The target is a YdhG-like domain-containing protein from Anaerolineaceae.

Target sequence: MTTLRGRYKQIFEQACETGYIVAREGTPLPVLNAFWHFCKANRMPYLRVTARRKYARIHFDTFPAGRYFSDTEQEALRAIGRKYLKHGKFYMFGRDGITLPAVPLADVPTVADELLRLAMERTNDR

Starting binder sequence: MSEKEKVYSMLVYTSKGERGLEEIEAESYEDALNKMEKIIKEKGVERMLFLATDDKELYEKVKNVFKSSSKKEPFEDVQERAMDVIEEHYEEKE

The two are predicted to dock like this:
């Protein structure tokens, strides 16, 4: 009766623990919104992974953390993307983040950790 | 090795509410990236999609997404469609 709520609760709780949410086809918008609000409440960047069969889209957005990326940080974001995008270089970015469209599934945890570490380094430089 | 790469590249962007597409003549991925950075500074780019690829079919598919789009569509929706095209392209390659 409530198994779908239980699964979505687990997805949310894992995302809070790891610092990023993994979405698949059919993941309800309320689960994604809950993680967005968690990030905003904790002044964390929002990191979403949308997984397909072989590749994932990674969306990394600093807006919930309440500041823009500097030019140097934007260069670092692009360098991460360049290292892991194997089929051409494709970026969607601005001062609020970066989107990487075709990250191999095996590389996702590594890319997510690098992006999160960049955000932590930014915080520590204060 | 140090070899000349066949690179198809473009920068699609918004600046002050206007939309632009610039095809970039480049000898390598690094050359394309350097020219992209110059355009970003010159145009005061707010949001963008940059593509540099050796895959002409992919390049033309993505270019067509932007060329066939309506100026009434939010730029973000067109970008999303371009991302879908890229991802579908790579999911098909085996």

All structures and effects on binding described here come from computational prediction, not from measurement.

## Mutant 1: E91->W

The replacement E91->W greatly reduces predicted binding. In the parent sequence, E91 of binder helix 3 lies against target R52 and hydrogen bonds with the backbone of the R53–Y55 loop. The mutant has no reliable docked position, probably because an indole is too bulky here and cannot accept hydrogen bonds as a carboxylate does.

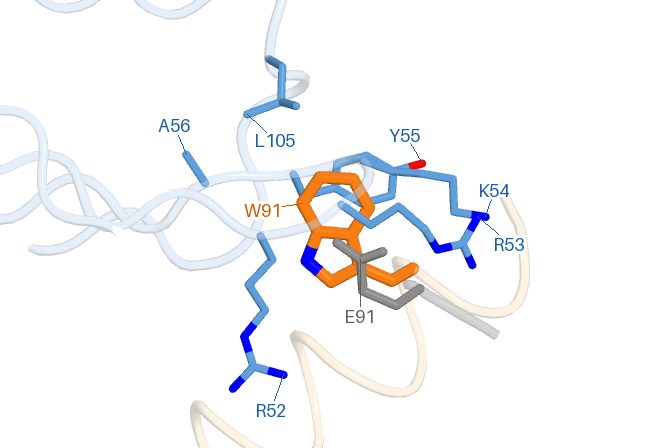
E91->W is overlaid on the parent pose near target R52–Y55, with the old side chain gray, the new one orange and target residues blue. The close-ups each come from a single predicted structure, whose polar contacts are dashed; the text follows the consensus of the predictions, so the two can differ.

## Mutant 2: E80->K

With E80->K, predicted binding is reduced. Binder E80, also in helix 3, forms a salt bridge with target R57, whereas lysine finds no lasting partner. The binder shifts, and its D84 loses a bridge to the same arginine. Charge repulsion from R57 is a likely contributor.

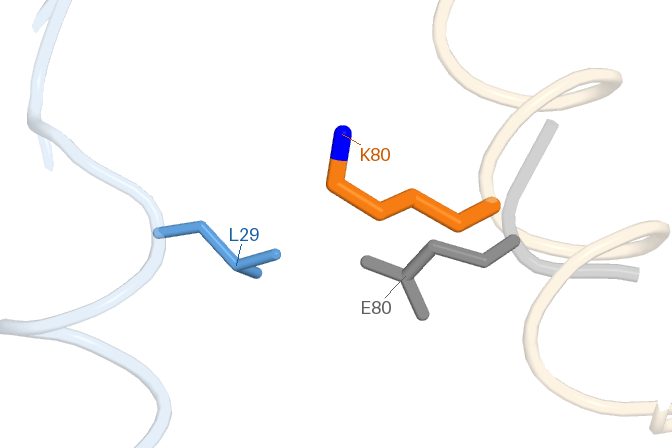
E80->K is shown near target L29, with the old binder overlaid on the new pose.

## Mutant 3: E80->F + E88->Q

Together, E80->F + E88->Q reduce predicted binding. Binder F80 gives up the bridge to target R57 and lies against target N33 and W36 in a shifted pose, while Q88 loses a marginal contact with target R52. The backbone pairing of binder A52 with target K89 also breaks. The new aromatic contacts apparently do not compensate, although neither replacement is tested alone.

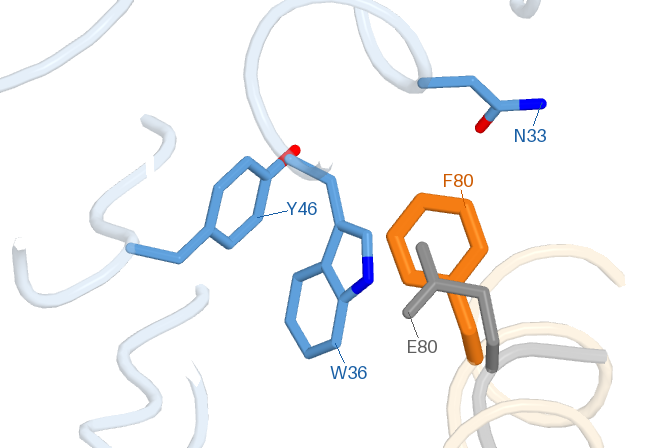
E80->F is shown with target N33, W36 and Y46, with the old binder overlaid on the new pose.

## Mutant 4: E94->R

Predicted binding is sharply reduced by E94->R. The binder's terminal glutamate forms salt bridges with target R53 and K54, and the mutant cannot be placed on the target with confidence. Putting a positive charge beside two others plausibly turns attraction into repulsion.

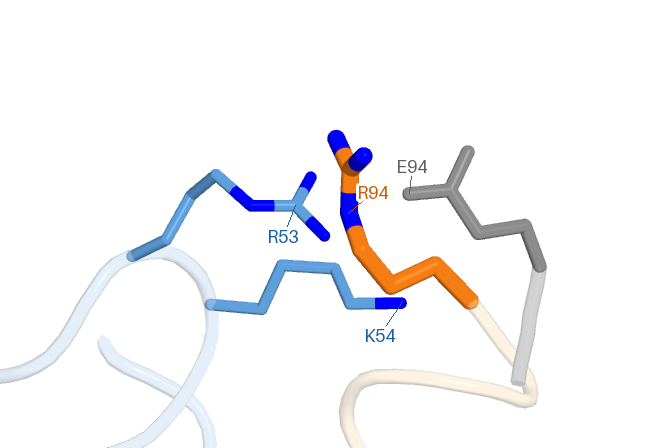
E94->R is overlaid on the parent pose beside target R53 and K54.

## Mutant 5: E87->T + E94->Q

The pair E87->T + E94->Q gives reduced predicted binding. Binder E87, in helix 3, bridges target R52 and R57 and rests on P101, but the shorter threonine only grazes R57 and P101. Binder Q94 hydrogen bonds to target K54 in place of the terminal salt bridges. Either loss of negative charge could be responsible.

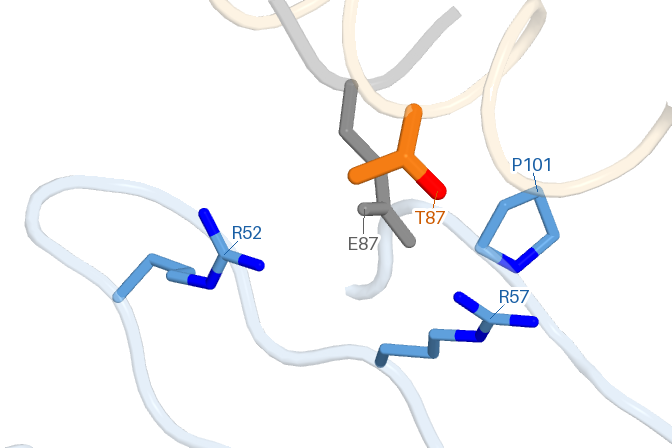
E87->T is shown with target R52, R57 and P101.

## Mutant 6: E87->W

E87->W leaves predicted binding greatly reduced. No dependable complex emerges once the glutamate's bridges to target R52 and R57 are removed. Since threonine is smaller and tryptophan larger, the shared defect may be the missing charge, with crowding an added cost here.

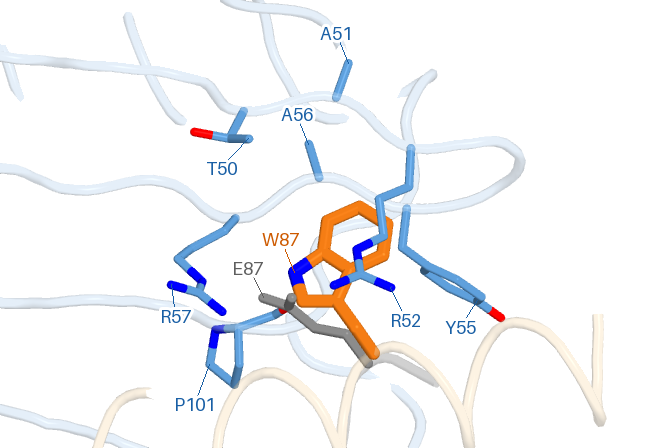
E87->W is overlaid on the parent pose among target R52, Y55, R57 and P101.

## Mutant 7: Y90->E

For Y90->E, predicted binding is strongly reduced. Near the end of helix 3, binder Y90 nestles against target Y55, H87 and A102 and hydrogen bonds to the H87 backbone. The mutant has no trustworthy pose, suggesting that this spot needs the ring's broad surface, however much the nearby basic residues favor acids.

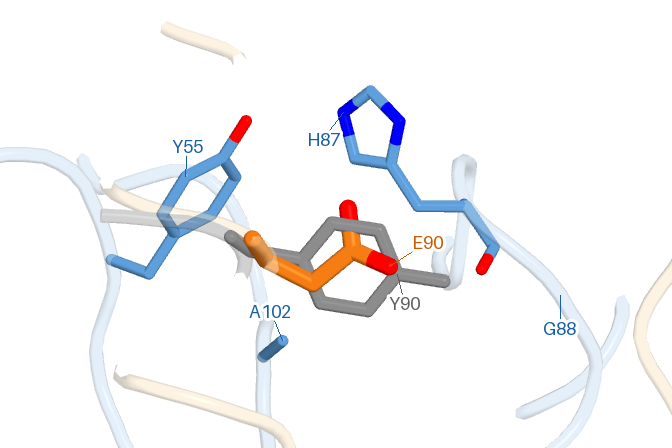
Y90->E is overlaid on the parent pose near target Y55, H87, G88 and A102.

## Mutant 8: L51->V + D84->Q

The combination L51->V + D84->Q improves predicted binding and becomes the parent sequence. In binder strand 3, V51 gives up leucine's contact with target F90. In helix 3, Q84 loses the bridges to target R52 and R57 and merely brushes R57. Elsewhere, binder L33, M36 and R47 gain contacts with target F90, R78 and F93, respectively, while several others disappear.

The local losses do not explain the improvement. The interface may settle more favorably as a whole, but neither replacement can be credited separately.

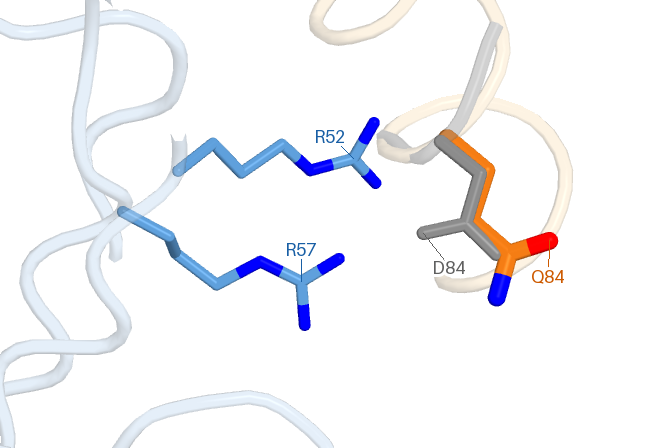
D84->Q is shown beside target R52 and R57.

## Mutant 9: F50->Y

Predicted binding is essentially unchanged by F50->Y, and the parent sequence is kept. In the current model, F50 of binder strand 3 lies against target F90. Tyrosine preserves that contact and adds a backbone hydrogen bond to the same residue, so the extra hydroxyl seems tolerated without offering an advantage.

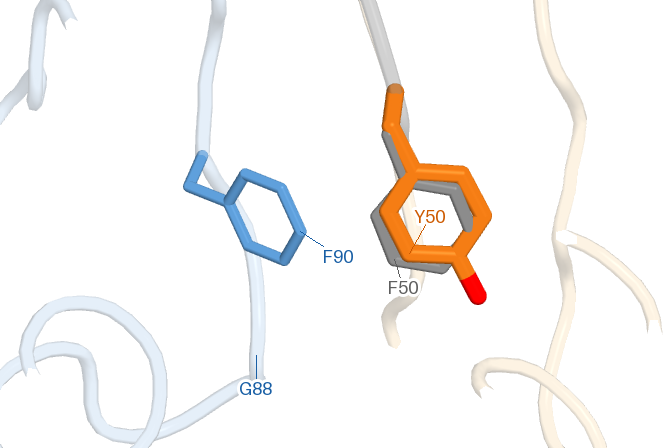
F50->Y is shown with target G88 and F90.

## Mutant 10: L33->H

With L33->H, predicted binding is improved, and the replacement is carried forward. Leucine in binder helix 1 touches target R82 and F90. Histidine lies against target R78 and R82 and hydrogen bonds to Y91, while binder E37 and I40 also come to rest on R78. A polar ring probably suits this arginine-lined surface, enough to outweigh the contacts that binder T53 and L58 lose with target K89.

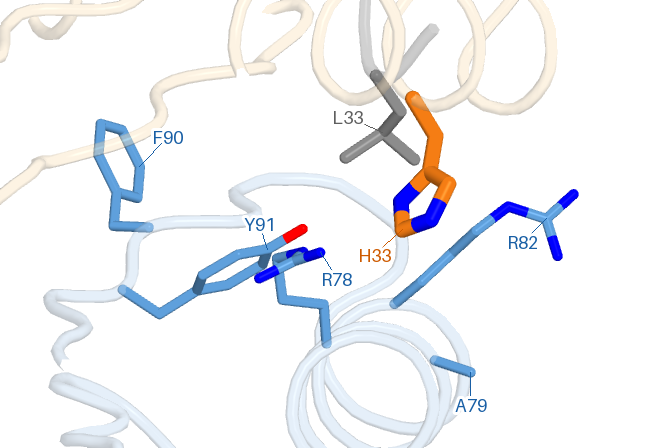
L33->H is shown among target R78, R82, F90 and Y91.

## Mutant 11: Y90->D

Y90->D reduces predicted binding. Aspartate trades the ring's packing on target Y55 and A102 for a salt bridge with target K89. The pose moves, and binder M83 leaves target T99 and P101. As with glutamate, an acid appears to be a poor substitute for the aromatic surface, even when it finds a partner.

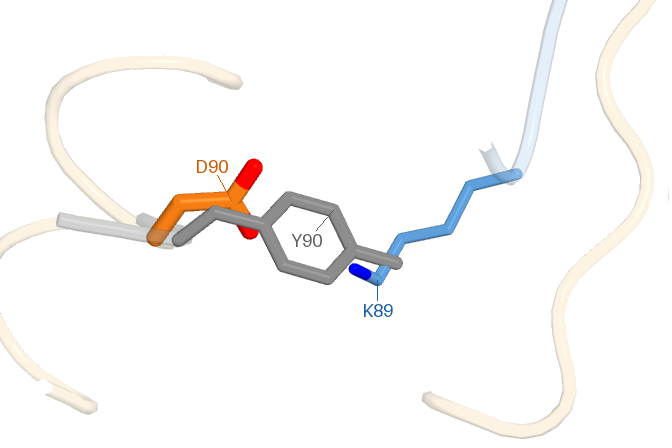
Y90->D is shown near target K89, with the old binder overlaid on the new pose.

## Mutant 12: M48->G

M48->G improves predicted binding and joins the parent sequence. Methionine in binder strand 3 packs against target Y91 and F93. Glycine loses that packing but keeps the backbone hydrogen bond to F93. Binder L11 now reaches F93, H33 packs against Y91, and E30 forms a salt bridge with target R82. Removing the side chain seems to let its neighbors close in on the target.

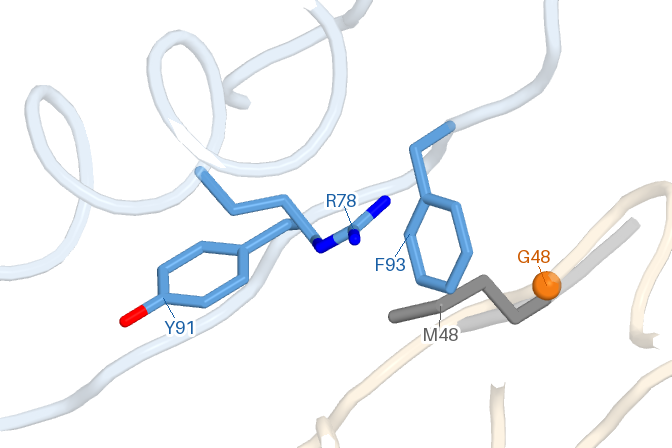
M48->G is shown with target R78, Y91 and F93.

## Mutant 13: R47->M

After R47->M, predicted binding is about the same, so the replacement is not retained. Binder R47, in strand 3, forms a salt bridge with target D96, whereas methionine only skims target F93 and G94. The bridge appears to contribute little, as is common for ion pairs exposed to water.

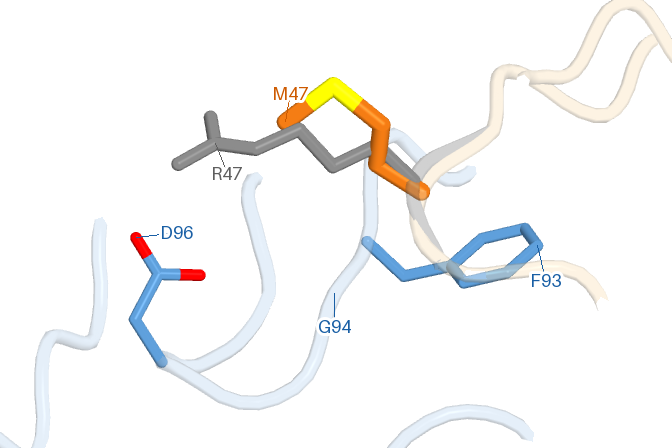
R47->M is shown near target F93, G94 and D96.

## Mutant 14: G48->W

Predicted binding is greatly reduced by G48->W. Tryptophan contacts target R78 and M92, but the backbone hydrogen bond to target F93 is lost. So is the packing of binder L11 on F93 and of H33 on target Y91, both gained with glycine. The large ring probably wedges the two surfaces apart.

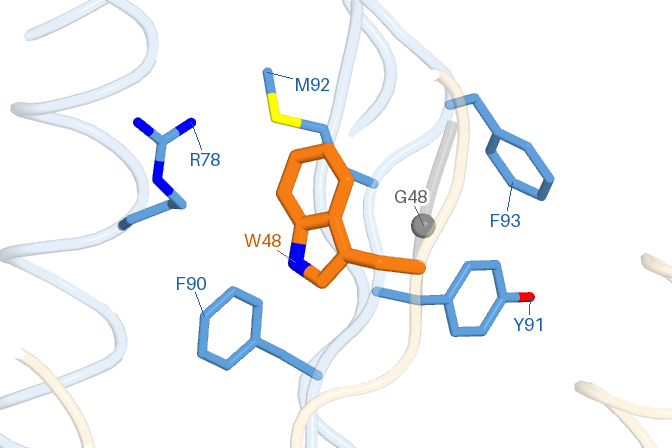
G48->W is shown among target R78, Y91, M92 and F93.

## Mutant 15: V51->I + E88->D

V51->I + E88->D leaves predicted binding effectively unchanged, and the parent sequence stays. Binder V51 touches target F90 in the current model, and the similarly branched isoleucine does too. Binder D88 turns a faint contact with target R52 into a salt bridge, yet the pair brings no evident net gain.

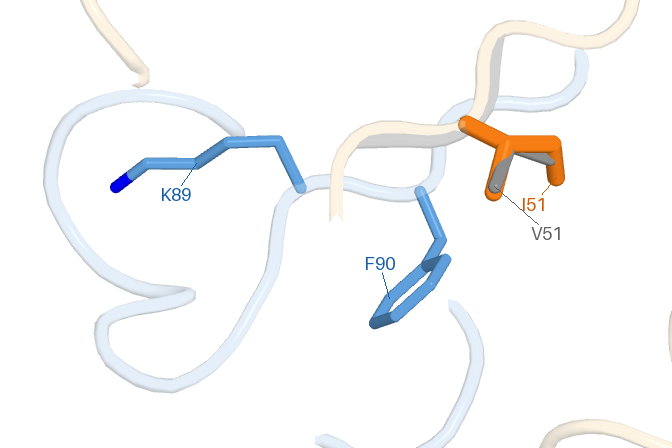
V51->I is shown with target K89 and F90.

## Mutant 16: F50->W

The replacement F50->W reduces predicted binding. Binder F50 now packs against target K89 and Y91 and pairs with the Y91 backbone, and tryptophan preserves all of this. The losses lie in binder helix 1, where Y29, E30 and H33 lose packing on target G88, R82 and R78, respectively. The double ring may displace that helix in a way that the smaller tyrosine does not.

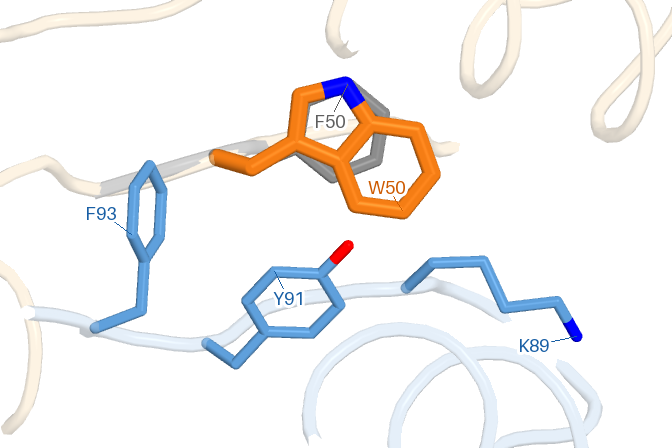
F50->W is shown beside target K89, Y91 and F93.

## Mutant 17: H33->Q + E80->D

With H33->Q + E80->D, predicted binding is reduced. Binder Q33 keeps the hydrogen bond to target Y91 but no longer packs on R78, and the bridge from binder E30 to target R82 disappears. Binder D80 still pairs with target R57. The contacts point toward the loss of the histidine ring, though a cost from the shorter acid cannot be excluded.

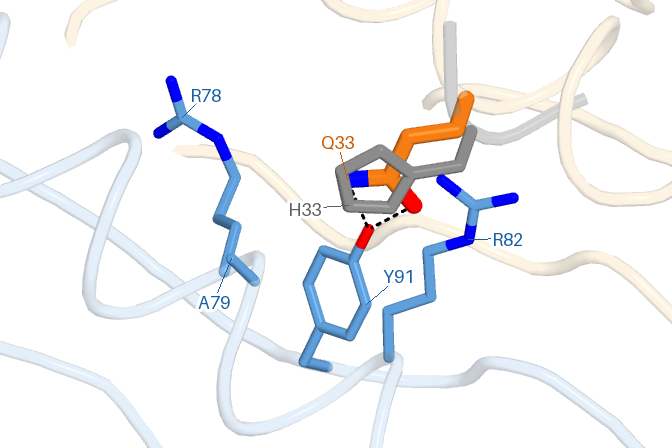
H33->Q is shown among target R78, A79, R82 and Y91.

## Mutant 18: L11->V

Predicted binding shows no clear change with L11->V, which is not carried forward. Leucine in binder strand 1 reaches target F93, while the shorter valine makes no persistent contact. That contact seems dispensable, so it is unlikely to explain the benefit of G48 by itself.

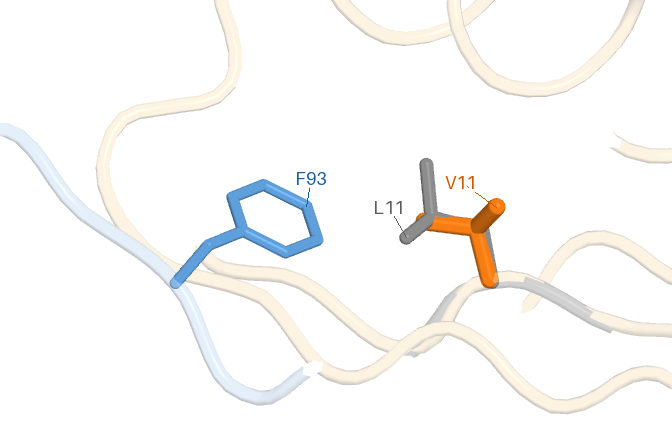
L11->V is shown near target F93.

## Mutant 19: G48->Y + Y90->V

The pair G48->Y + Y90->V reduces predicted binding. Binder Y48 packs against target R78 and Y91 but, like tryptophan, loses the backbone bond to F93. Binder V90 touches target Y55 and H87 while giving up F90 and A102. Crowding at one position and lost ring surface at the other both fit earlier mutants, but their shares cannot be separated.

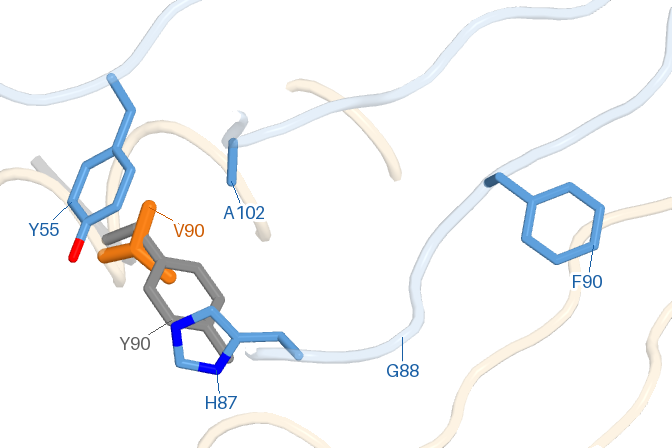
Y90->V is shown with target Y55, H87, F90 and A102.

## What the target favors

The best design carries L33->H + M48->G + L51->V + D84->Q, and its predicted binding is greatly improved over the start, with a confidently modelled interface.

Final binder sequence: MSEKEKVYSMLVYTSKGERGLEEIEAESYEDAHNKMEKIIKEKGVERGLFVATDDKELYEKVKNVFKSSSKKEPFEDVQERAMQVIEEHYEEKE

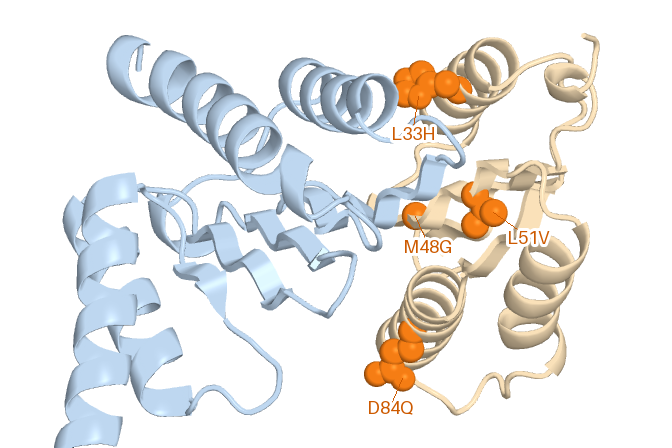
The final complex is shown with the target pale blue, the binder pale orange and the side chains that differ from the start as orange spheres.

The predictions favor a binder whose strand 3 pairs closely with the target's K89–F93 strand, through the backbone of binder G48, F50 and A52. Glycine does best among the residues tried at 48. Position 50 accepts phenylalanine or tyrosine, and 51 appears to accept valine or isoleucine. In helix 1, histidine at 33 combines packing against target R78 and R82 with a hydrogen bond to Y91.

Along binder helix 3 and the tail, the models favor glutamates at 80, 87, 91 and 94, facing the target's basic stretch from R52 to R57, although E94 makes no steady contact in the final model. Binder position 90 favors tyrosine against target Y55, F90 and A102, with M83 and I86 adding nonpolar packing on target P101.

The changes to avoid, by these predictions, are positive charges at binder positions 80 and 94, tryptophan at 48, 50, 87 or 91, and acids at 90. Some salt bridges seem optional, including those of binder R47 and D84, and a new contact is of little use when it disturbs the surrounding fit.